# Fitting a minibinder to a SnoaL-like protein

The surface this binder covers is largely a stretch of β-strands, with exposed nonpolar side chains bordered by charged residues, loops and a helix. It belongs to a SnoaL-like domain-containing protein from Nocardiopsis. The 63-residue minibinder meets it with two helices and a trailing loop. All structures and outcomes here come from computer prediction, not measurement.

Target: MLDRDELQDFLDAYGRELVSGDLDRVAARYTYPVCVVGEEATLALSAPGELKATLGRTARRYQERGVTDLALELRGVEELTDHLVWVDVRRAARASDGKEILVEGRRYLLRVADSSCMICVVVPTGPA

Starting binder: MLSPKERARAEARAFEEFLERVAERAKNGGDSEAIERQVDSFLEAFAKNASRYDPDGEEKVEI

Structure prediction before any mutation:
């Protein structure tokens, strides 16, 4: 089971990879199909290519807004089993001067095995 | 017939209610393997229903 520091390290790496546009690395952090549960649409993305297409739009939006840093702060952890962890995350997109341009909530269902951590569900939770 | 937005909200509510039940079962000492099978089955069913992907819906969701 990953401890809180290891979960935060996972989120930090995710944020760096997304903001830098390393979409292959971001997509490798997911299991497939991945379920996305939004208020206006629900999706099941069956392959890394589908996920990267969606992530690409987010990365382009960040670049257009001058975002250079994406901070994912672990706000809550609920261990459902030794292998399933439900997390609540504050996601802040920041400009180079540290100004928070966009702040959103995310909840993730994580599958955990030994030292691996993979996202299987994403729930956008709106502005934090 | 529900609109796409109404359907998504209903699915999201069902998902939230499902996870609340799972969390409660875990807190009450439920069997971990049974919980994991329950979650796997739910996600499999969710993915099958969502396989009718709406191309416009992808633009409405931020991952």
């Amino acid at each position: 089971m990953l401890d809180r520091d290891e979960l935060q390290d996972f989120l930090d790496a995710y944020g760096r990879e997304l903001v830098s546009g390393d979409l292959d690395r971001v997509a490798a952090r997911y299991t497939y199909p991945v379920c996305v549960v939004g208020e206006e649409a629900t999706l099941a993305l069956s392959a890394p290519g589908e996920l990267k297409a969606t992530l690409g739009r987010t990365a382009r939006r960040y670049q257009e807004r001058g975002v250079t840093d994406l901070a994912l702060e672990l706000r809550g952890v609920e261990e459902l089993t030794d292998h399933l962890v439900w997390v609540d995350v504050r996601r802040a997109a920041r400009a180079s001067d540290g100004k928070e341009i966009l702040v959103e909530g995310r909840r993730y269902l994580l599958r955990v095995a030994d030292s691996s951590c993979m996202i299987c569900v994403v729930v956008p939770t709106g502005p934090a | 017939m529900l609109s796409p937005k109404e359907r998504a909200r209903a699915e999201a509510r069902a998902f939230e209610e499902f996870l609340e039940r799972v969390a409660e079962r875990a807190k009450n000492g439920g069997d971990s393997e049974a919980i994991e099978r329950q979650v796997d089955s739910f996600l499999e069913a969710f993915a099958k229903n969502a396989s009718r992907y709406d191309p416009d819906g992808e633009e409405k969701v931020e991952i």

Each design swaps one or two binder residues in the incumbent, the best design so far, and is compared with it. Swaps carry forward only when their design becomes the incumbent.

## 1. Lys60 to Leu

Loop residue Lys60 grazes target Glu40. Does leucine make a better, worse or equivalent binder?

Equivalent, by prediction. Leu60 only brushes target Ala41, so neither side chain seems to contribute much.

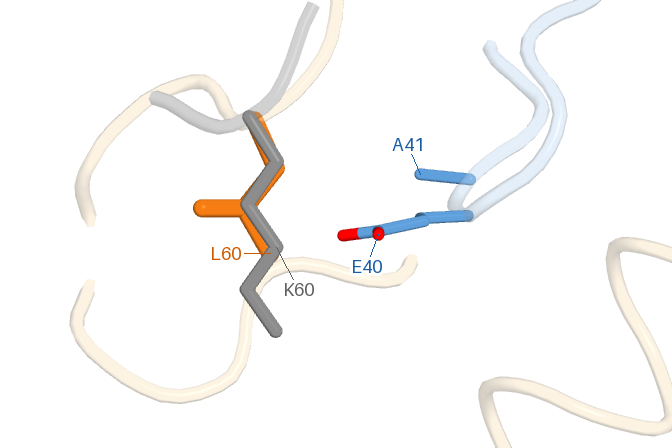
Lys60 to Leu, with the old side chain gray, the new one orange, and target Glu40 and Ala41 blue. Dashes in these pictures mark polar contacts in a single prediction; the text counts only contacts that most of the models share.

## 2. Ala8 to Leu

Ala8, in helix 1, rests against target Glu40 and Ala41. Leucine here: keep or toss?

Toss; predicted binding worsens. Leu8 also reaches target Thr42, but binder Lys5 loses target Glu40 and binder Val61 loses target Val36. The extra bulk may unsettle a close fit.

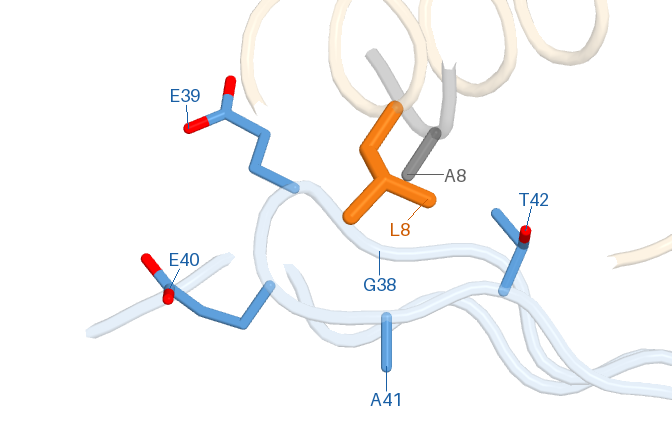
Ala8 to Leu beside target Glu40, Ala41 and Thr42.

## 3. Asp40 to Gln, Glu59 to Arg

Asp40, in helix 2, forms a salt bridge with target Arg111, while loop residue Glu59 skims target Arg57. Do these swaps raise, lower or preserve binding?

They lower predicted binding. Gln40 hydrogen-bonds to Arg111, and Arg59 finds no lasting partner. Binder Arg9 gains a salt bridge to target Glu40, but losing negative charge near the target's arginines probably costs more.

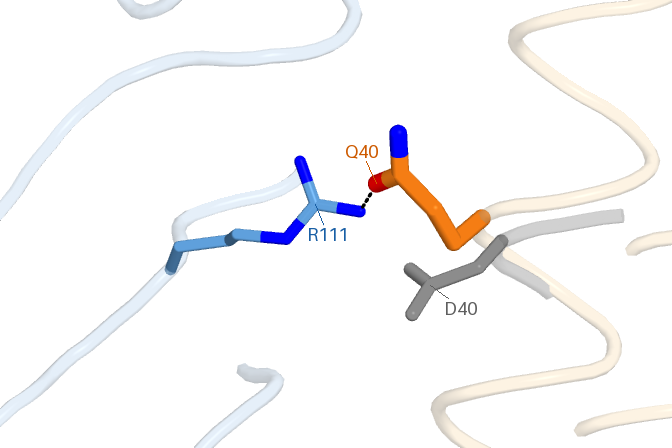
Asp40 to Gln opposite target Arg111.

## 4. Glu62 to Asp

Loop residue Glu62 makes a salt bridge to target Arg61 and a backbone hydrogen bond to target Arg106. Is binding diminished with aspartate?

No, it is predicted to hold level. Asp62 retains those links and adds a salt bridge to Arg106 and a hydrogen bond to target Thr58. Repulsion from nearby target Glu104 may cancel the gains.

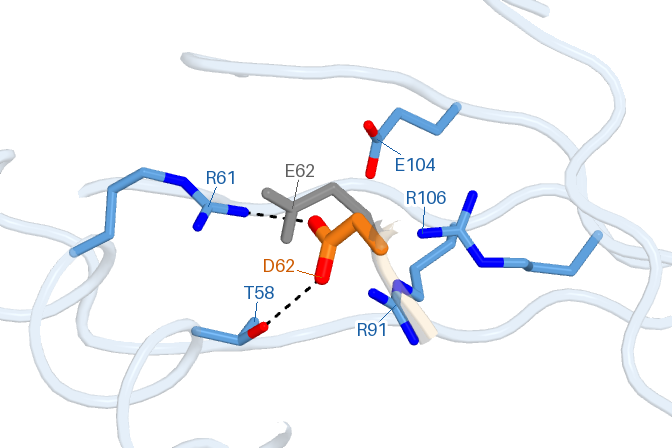
Glu62 to Asp among target Thr58, Arg61, Glu104 and Arg106.

## 5. Phe15 to Glu

Phe15, in helix 1, lies on target Val37 and Val121. Is the glutamate version better, worse or equivalent?

A worse binder, as modelled. Glu15 keeps only Val37, and binder Lys5 and Ala8 lose their hold around target Glu40. A carboxylate is probably costly to bury among valines.

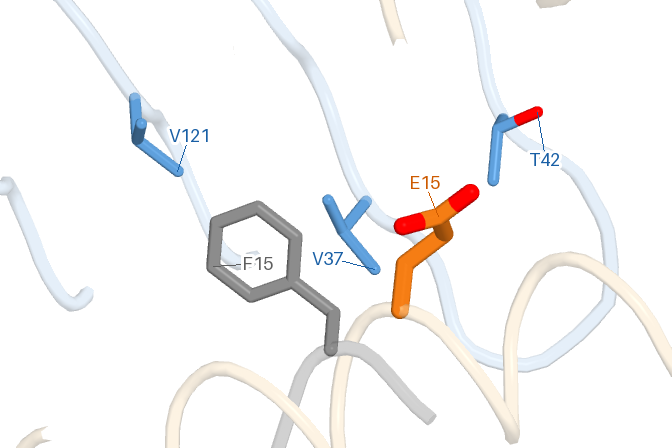
Phe15 to Glu near target Val37 and Val121.

## 6. Ala47 to Val, Glu62 to Asn

Ala47, in helix 2, touches target Pro33, and Glu62 engages target Arg61 and Arg106. Keep or toss this pair?

Keep; predicted binding improves, and this becomes the incumbent. Val47 spans target Pro33 and Ala44, while Asn62 gives up the salt bridge but retains the backbone bond to Arg106. Binder Phe15 gains target Val123, and binder Ile63 loses target Tyr30. Fuller nonpolar packing may help, though neither swap can be credited alone.

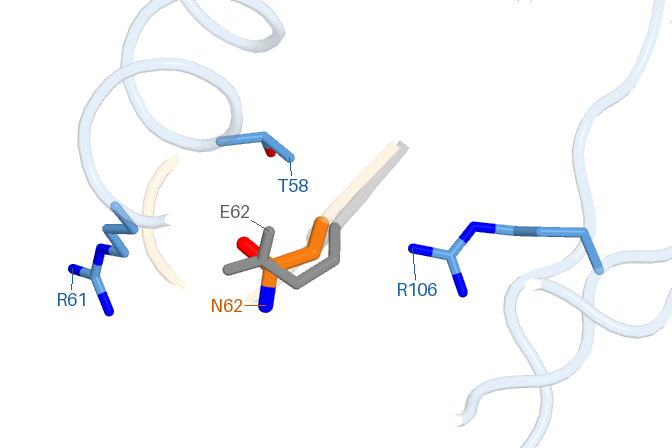
Glu62 to Asn with target Thr58, Arg61 and Arg106.

## 7. Ser32 to Asn, Glu59 to Lys

Ser32, in helix 2, sits against target Thr81, and Glu59 grazes target Arg57. Does binding rise, fall or hold?

It holds in the prediction. Asn32 adds a hydrogen bond to target Asp82, and Lys59 still only skims Arg57. A hydrogen bond at the rim may gain little over one to water.

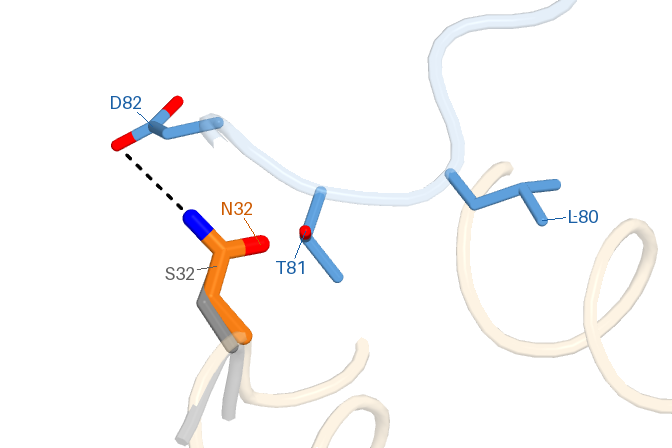
Ser32 to Asn beside target Thr81 and Asp82.

## 8. Ser32 to Thr, Phe46 to Asn

Ser32 meets target Thr81, while Phe46, further along helix 2, covers target Cys35, Val37 and Thr42. Is binding diminished in this design?

Yes, predicted binding drops sharply. Thr32 keeps its partner, but Asn46 scarcely reaches Cys35, and several contacts shift elsewhere. Stripping the aromatic ring from a largely nonpolar patch is the likelier cause, although the swaps are not separated.

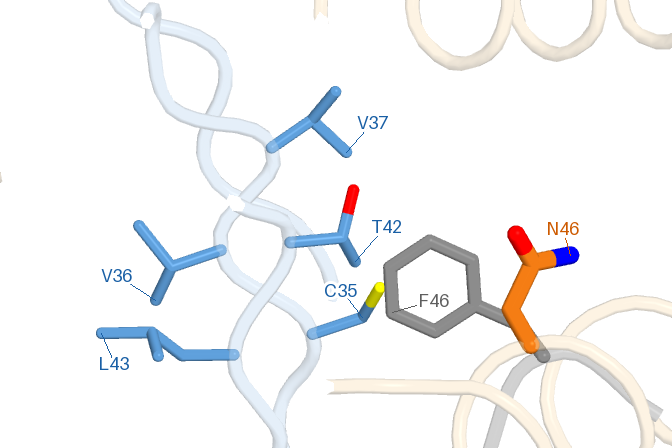
Phe46 to Asn over target Cys35, Val37 and Thr42.

## 9. Ala26 to Val, Gly57 to Arg

Ala26, in helix 1, contacts target Leu80, and loop residue Gly57 brushes target Ala41 and Leu43. Is the result a better, worse or equivalent binder?

Worse, by prediction. Val26 stays on Leu80, the new arginine has no stable partner, and neighboring loop contacts rearrange. The loop may need glycine's flexibility, or valine may fit less comfortably.

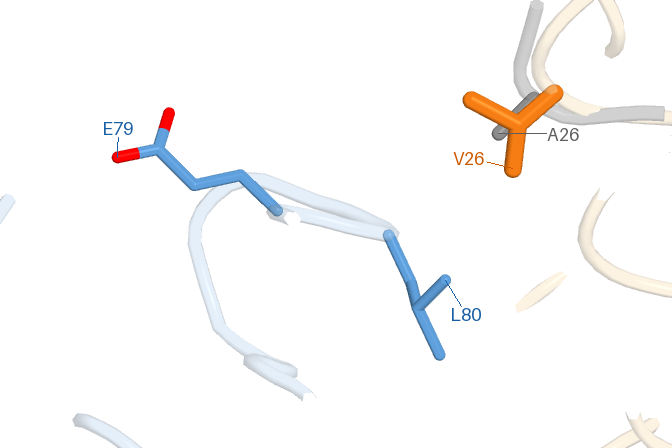
Ala26 to Val next to target Glu79 and Leu80.

## 10. Leu19 to Ile

Leu19, in helix 1, leans on target Trp86. Isoleucine instead: keep or toss?

Keep; computed binding improves, making this the incumbent. Ile19 meets the same tryptophan, so the contacts do not explain the gain. Its different branching may suit the ring better.

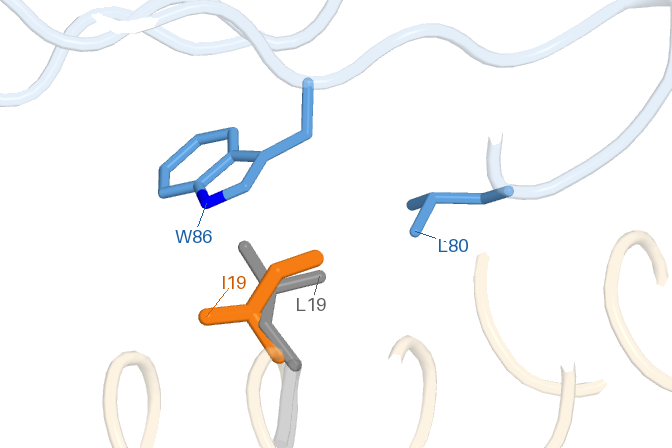
Leu19 to Ile with target Leu80 and Trp86.

## 11. Val47 to Ala, Lys60 to Leu

Val47 touches target Pro33 and Ala44, while Lys60 grazes target Glu40. Does the pair raise, lower or preserve binding?

It preserves predicted binding. Ala47 lets go of Ala44, and Leu60 settles on target Ala41. The changes may offset each other, or both may matter little.

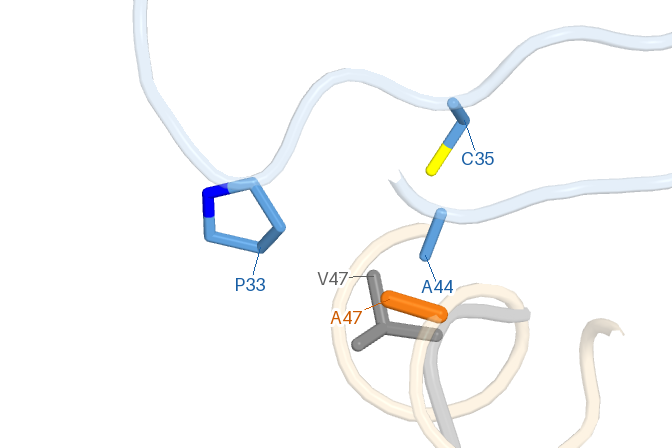
Val47 to Ala near target Pro33, Cys35 and Ala44.

## 12. Glu16 to Tyr

Glu16, in helix 1, forms a salt bridge with target Arg107. Does tyrosine diminish binding?

No, modelled binding is about the same. Tyr16 lies against target Val123, and this packing plausibly makes up for the lost charge pair.

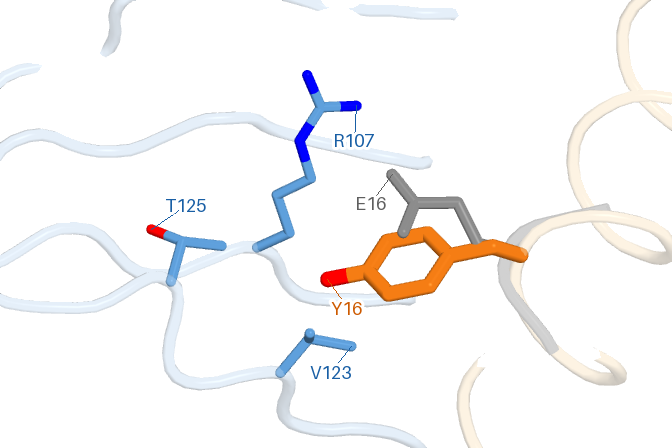
Glu16 to Tyr beside target Arg107 and Val123.

## 13. Val22 to Glu, Asp40 to Leu

Val22, in helix 1, rests on target Leu80, and Asp40 pairs with target Arg111. Is this design better, worse or equivalent?

A worse binder is predicted. Glu22 hardly meets Leu80, Leu40 touches Arg111 without a salt bridge, and binder Glu36 loses target Thr81. Both swaps look mismatched, putting charge against a nonpolar partner and the reverse.

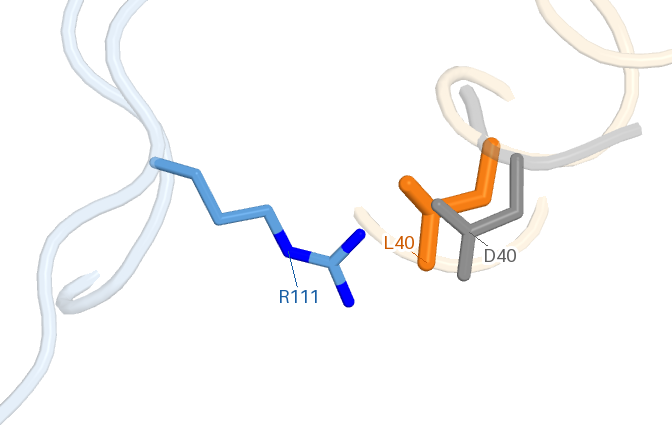
Asp40 to Leu opposite target Arg111.

## 14. Ala26 to Glu, Glu36 to Lys

Ala26 contacts target Leu80. Glu36, in helix 2, hydrogen-bonds to target Thr81 and His83 and lies against target Leu84. Keep or toss these swaps?

Toss; predicted binding is far worse. The binder can no longer be placed reliably, so its new contacts are unknown. Charge beside Leu80, disruption of Glu36's hydrogen bonds, or both could be responsible.

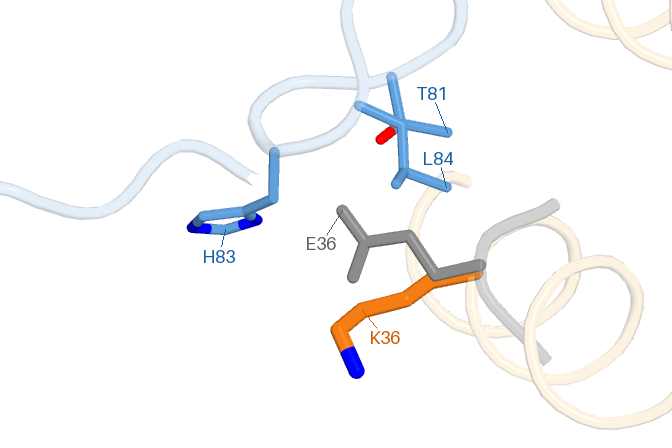
Glu36 to Lys with target Thr81, His83 and Leu84.

## 15. Arg9 to Lys

Arg9, in helix 1, lies against target Glu39. Does lysine raise, lower or preserve binding?

It preserves binding, as computed. Lys9 only skims Glu39, while binder Asn62 gains a hydrogen bond to target Arg61. Either positive side chain seems acceptable here.

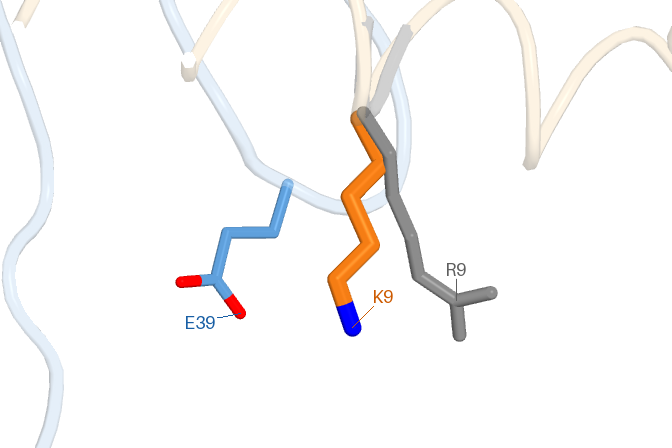
Arg9 to Lys beside target Glu39.

## 16. Glu11 to His, Phe15 to Asn

In helix 1, Glu11 hydrogen-bonds to target Thr42, and Phe15 now covers target Val37, Trp86, Val121 and Val123. Is binding diminished when both change?

Yes, severely, in the prediction. His11 touches Thr42 without the hydrogen bond, and Asn15 retains only Val37. Together with design 5, this points to the missing ring, though His11 may add to the loss.

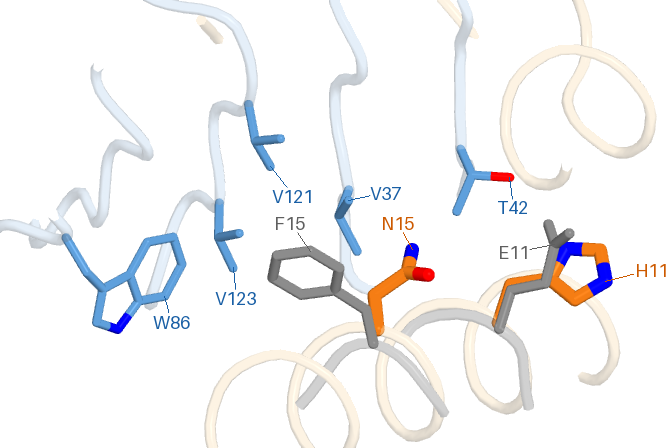
Phe15 to Asn and Glu11 to His with target Val37, Thr42, Trp86, Val121 and Val123.

## 17. Ala50 to Tyr

Ala50, in the loop after helix 2, sits on target Leu43. Does tyrosine give a better, worse or equivalent binder?

Worse, as modelled. Tyr50 shifts to target Thr42 and makes a backbone hydrogen bond with target Ala44, while the binder's own Leu43 loses target Cys35. The large ring may nudge helix 2 out of place.

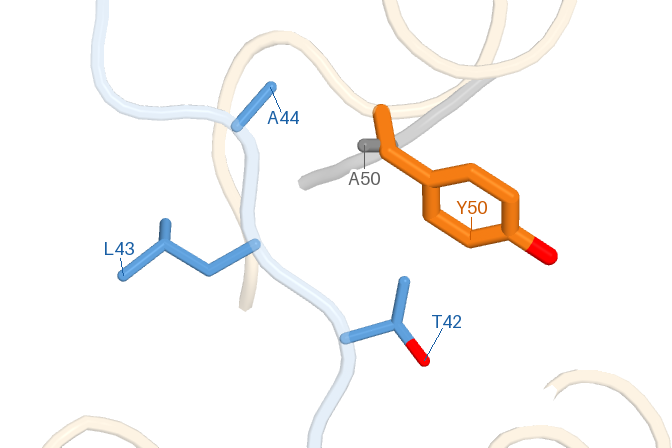
Ala50 to Tyr along target Thr42, Leu43 and Ala44.

## 18. Val47 to Ala, Asn62 to Glu

Val47 touches target Pro33 and Ala44, while Asn62 now only brushes target Thr58, Arg61, Arg106 and Pro124. Restoring both starting residues: keep or toss?

Either; predicted binding is about the same, so the incumbent stays. Ala47 makes only glancing contact, while Glu62 regains the Arg61 salt bridge and hydrogen-bonds to Thr58. The advantage from design 6 is not evident with Ile19 present, so it may depend on context.

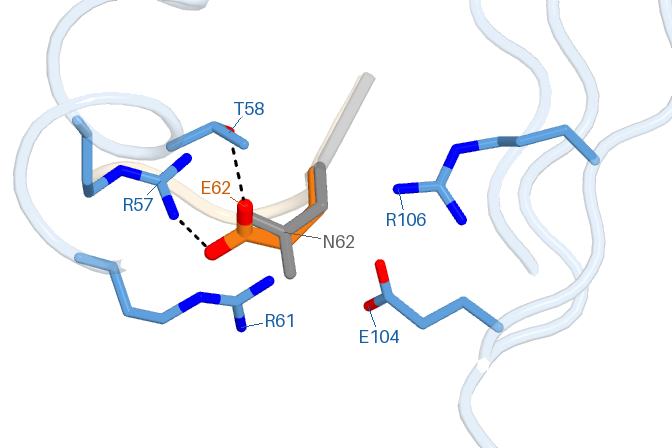
Asn62 to Glu among target Thr58, Arg61 and Arg106.

## What this target wants

The best overall is design 10, which carries Leu19 to Ile, Ala47 to Val and Glu62 to Asn. It is predicted to bind better than the start, with a confidently modelled interface.

Final binder: MLSPKERARAEARAFEEFIERVAERAKNGGDSEAIERQVDSFLEAFVKNASRYDPDGEEKVNI

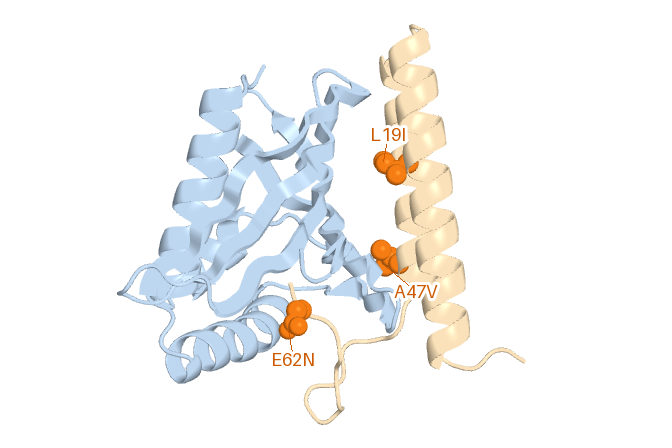
The final complex, with the target pale blue, the binder pale orange and side chains that differ from the start as orange spheres.

The predictions favor a nonpolar center, with binder Phe15 and Phe46 covering the strands around target Val37. Beside them, Ile19 suits target Trp86, the only gain traced to a single swap, and compact, nonpolar Val22 and Ala26 meet target Leu80. Binder Leu43 and Ile63 also make nonpolar contacts but are untested.

Around that center, the predictions favor acidic binder residues at 36, facing target Thr81 and His83, and at 40, facing target Arg111. That evidence comes from paired swaps, as it does for positions 22, 26 and 46. Binder positions 9, 16, 47, 60 and 62 tolerate the alternatives tried, and position 32 accepts asparagine.

The changes to avoid, by these predictions, are polar replacements for the two central phenylalanines, charge against target Leu80, loss of the acids at binder positions 36 and 40, and bulky side chains in place of binder Ala8 or Ala50.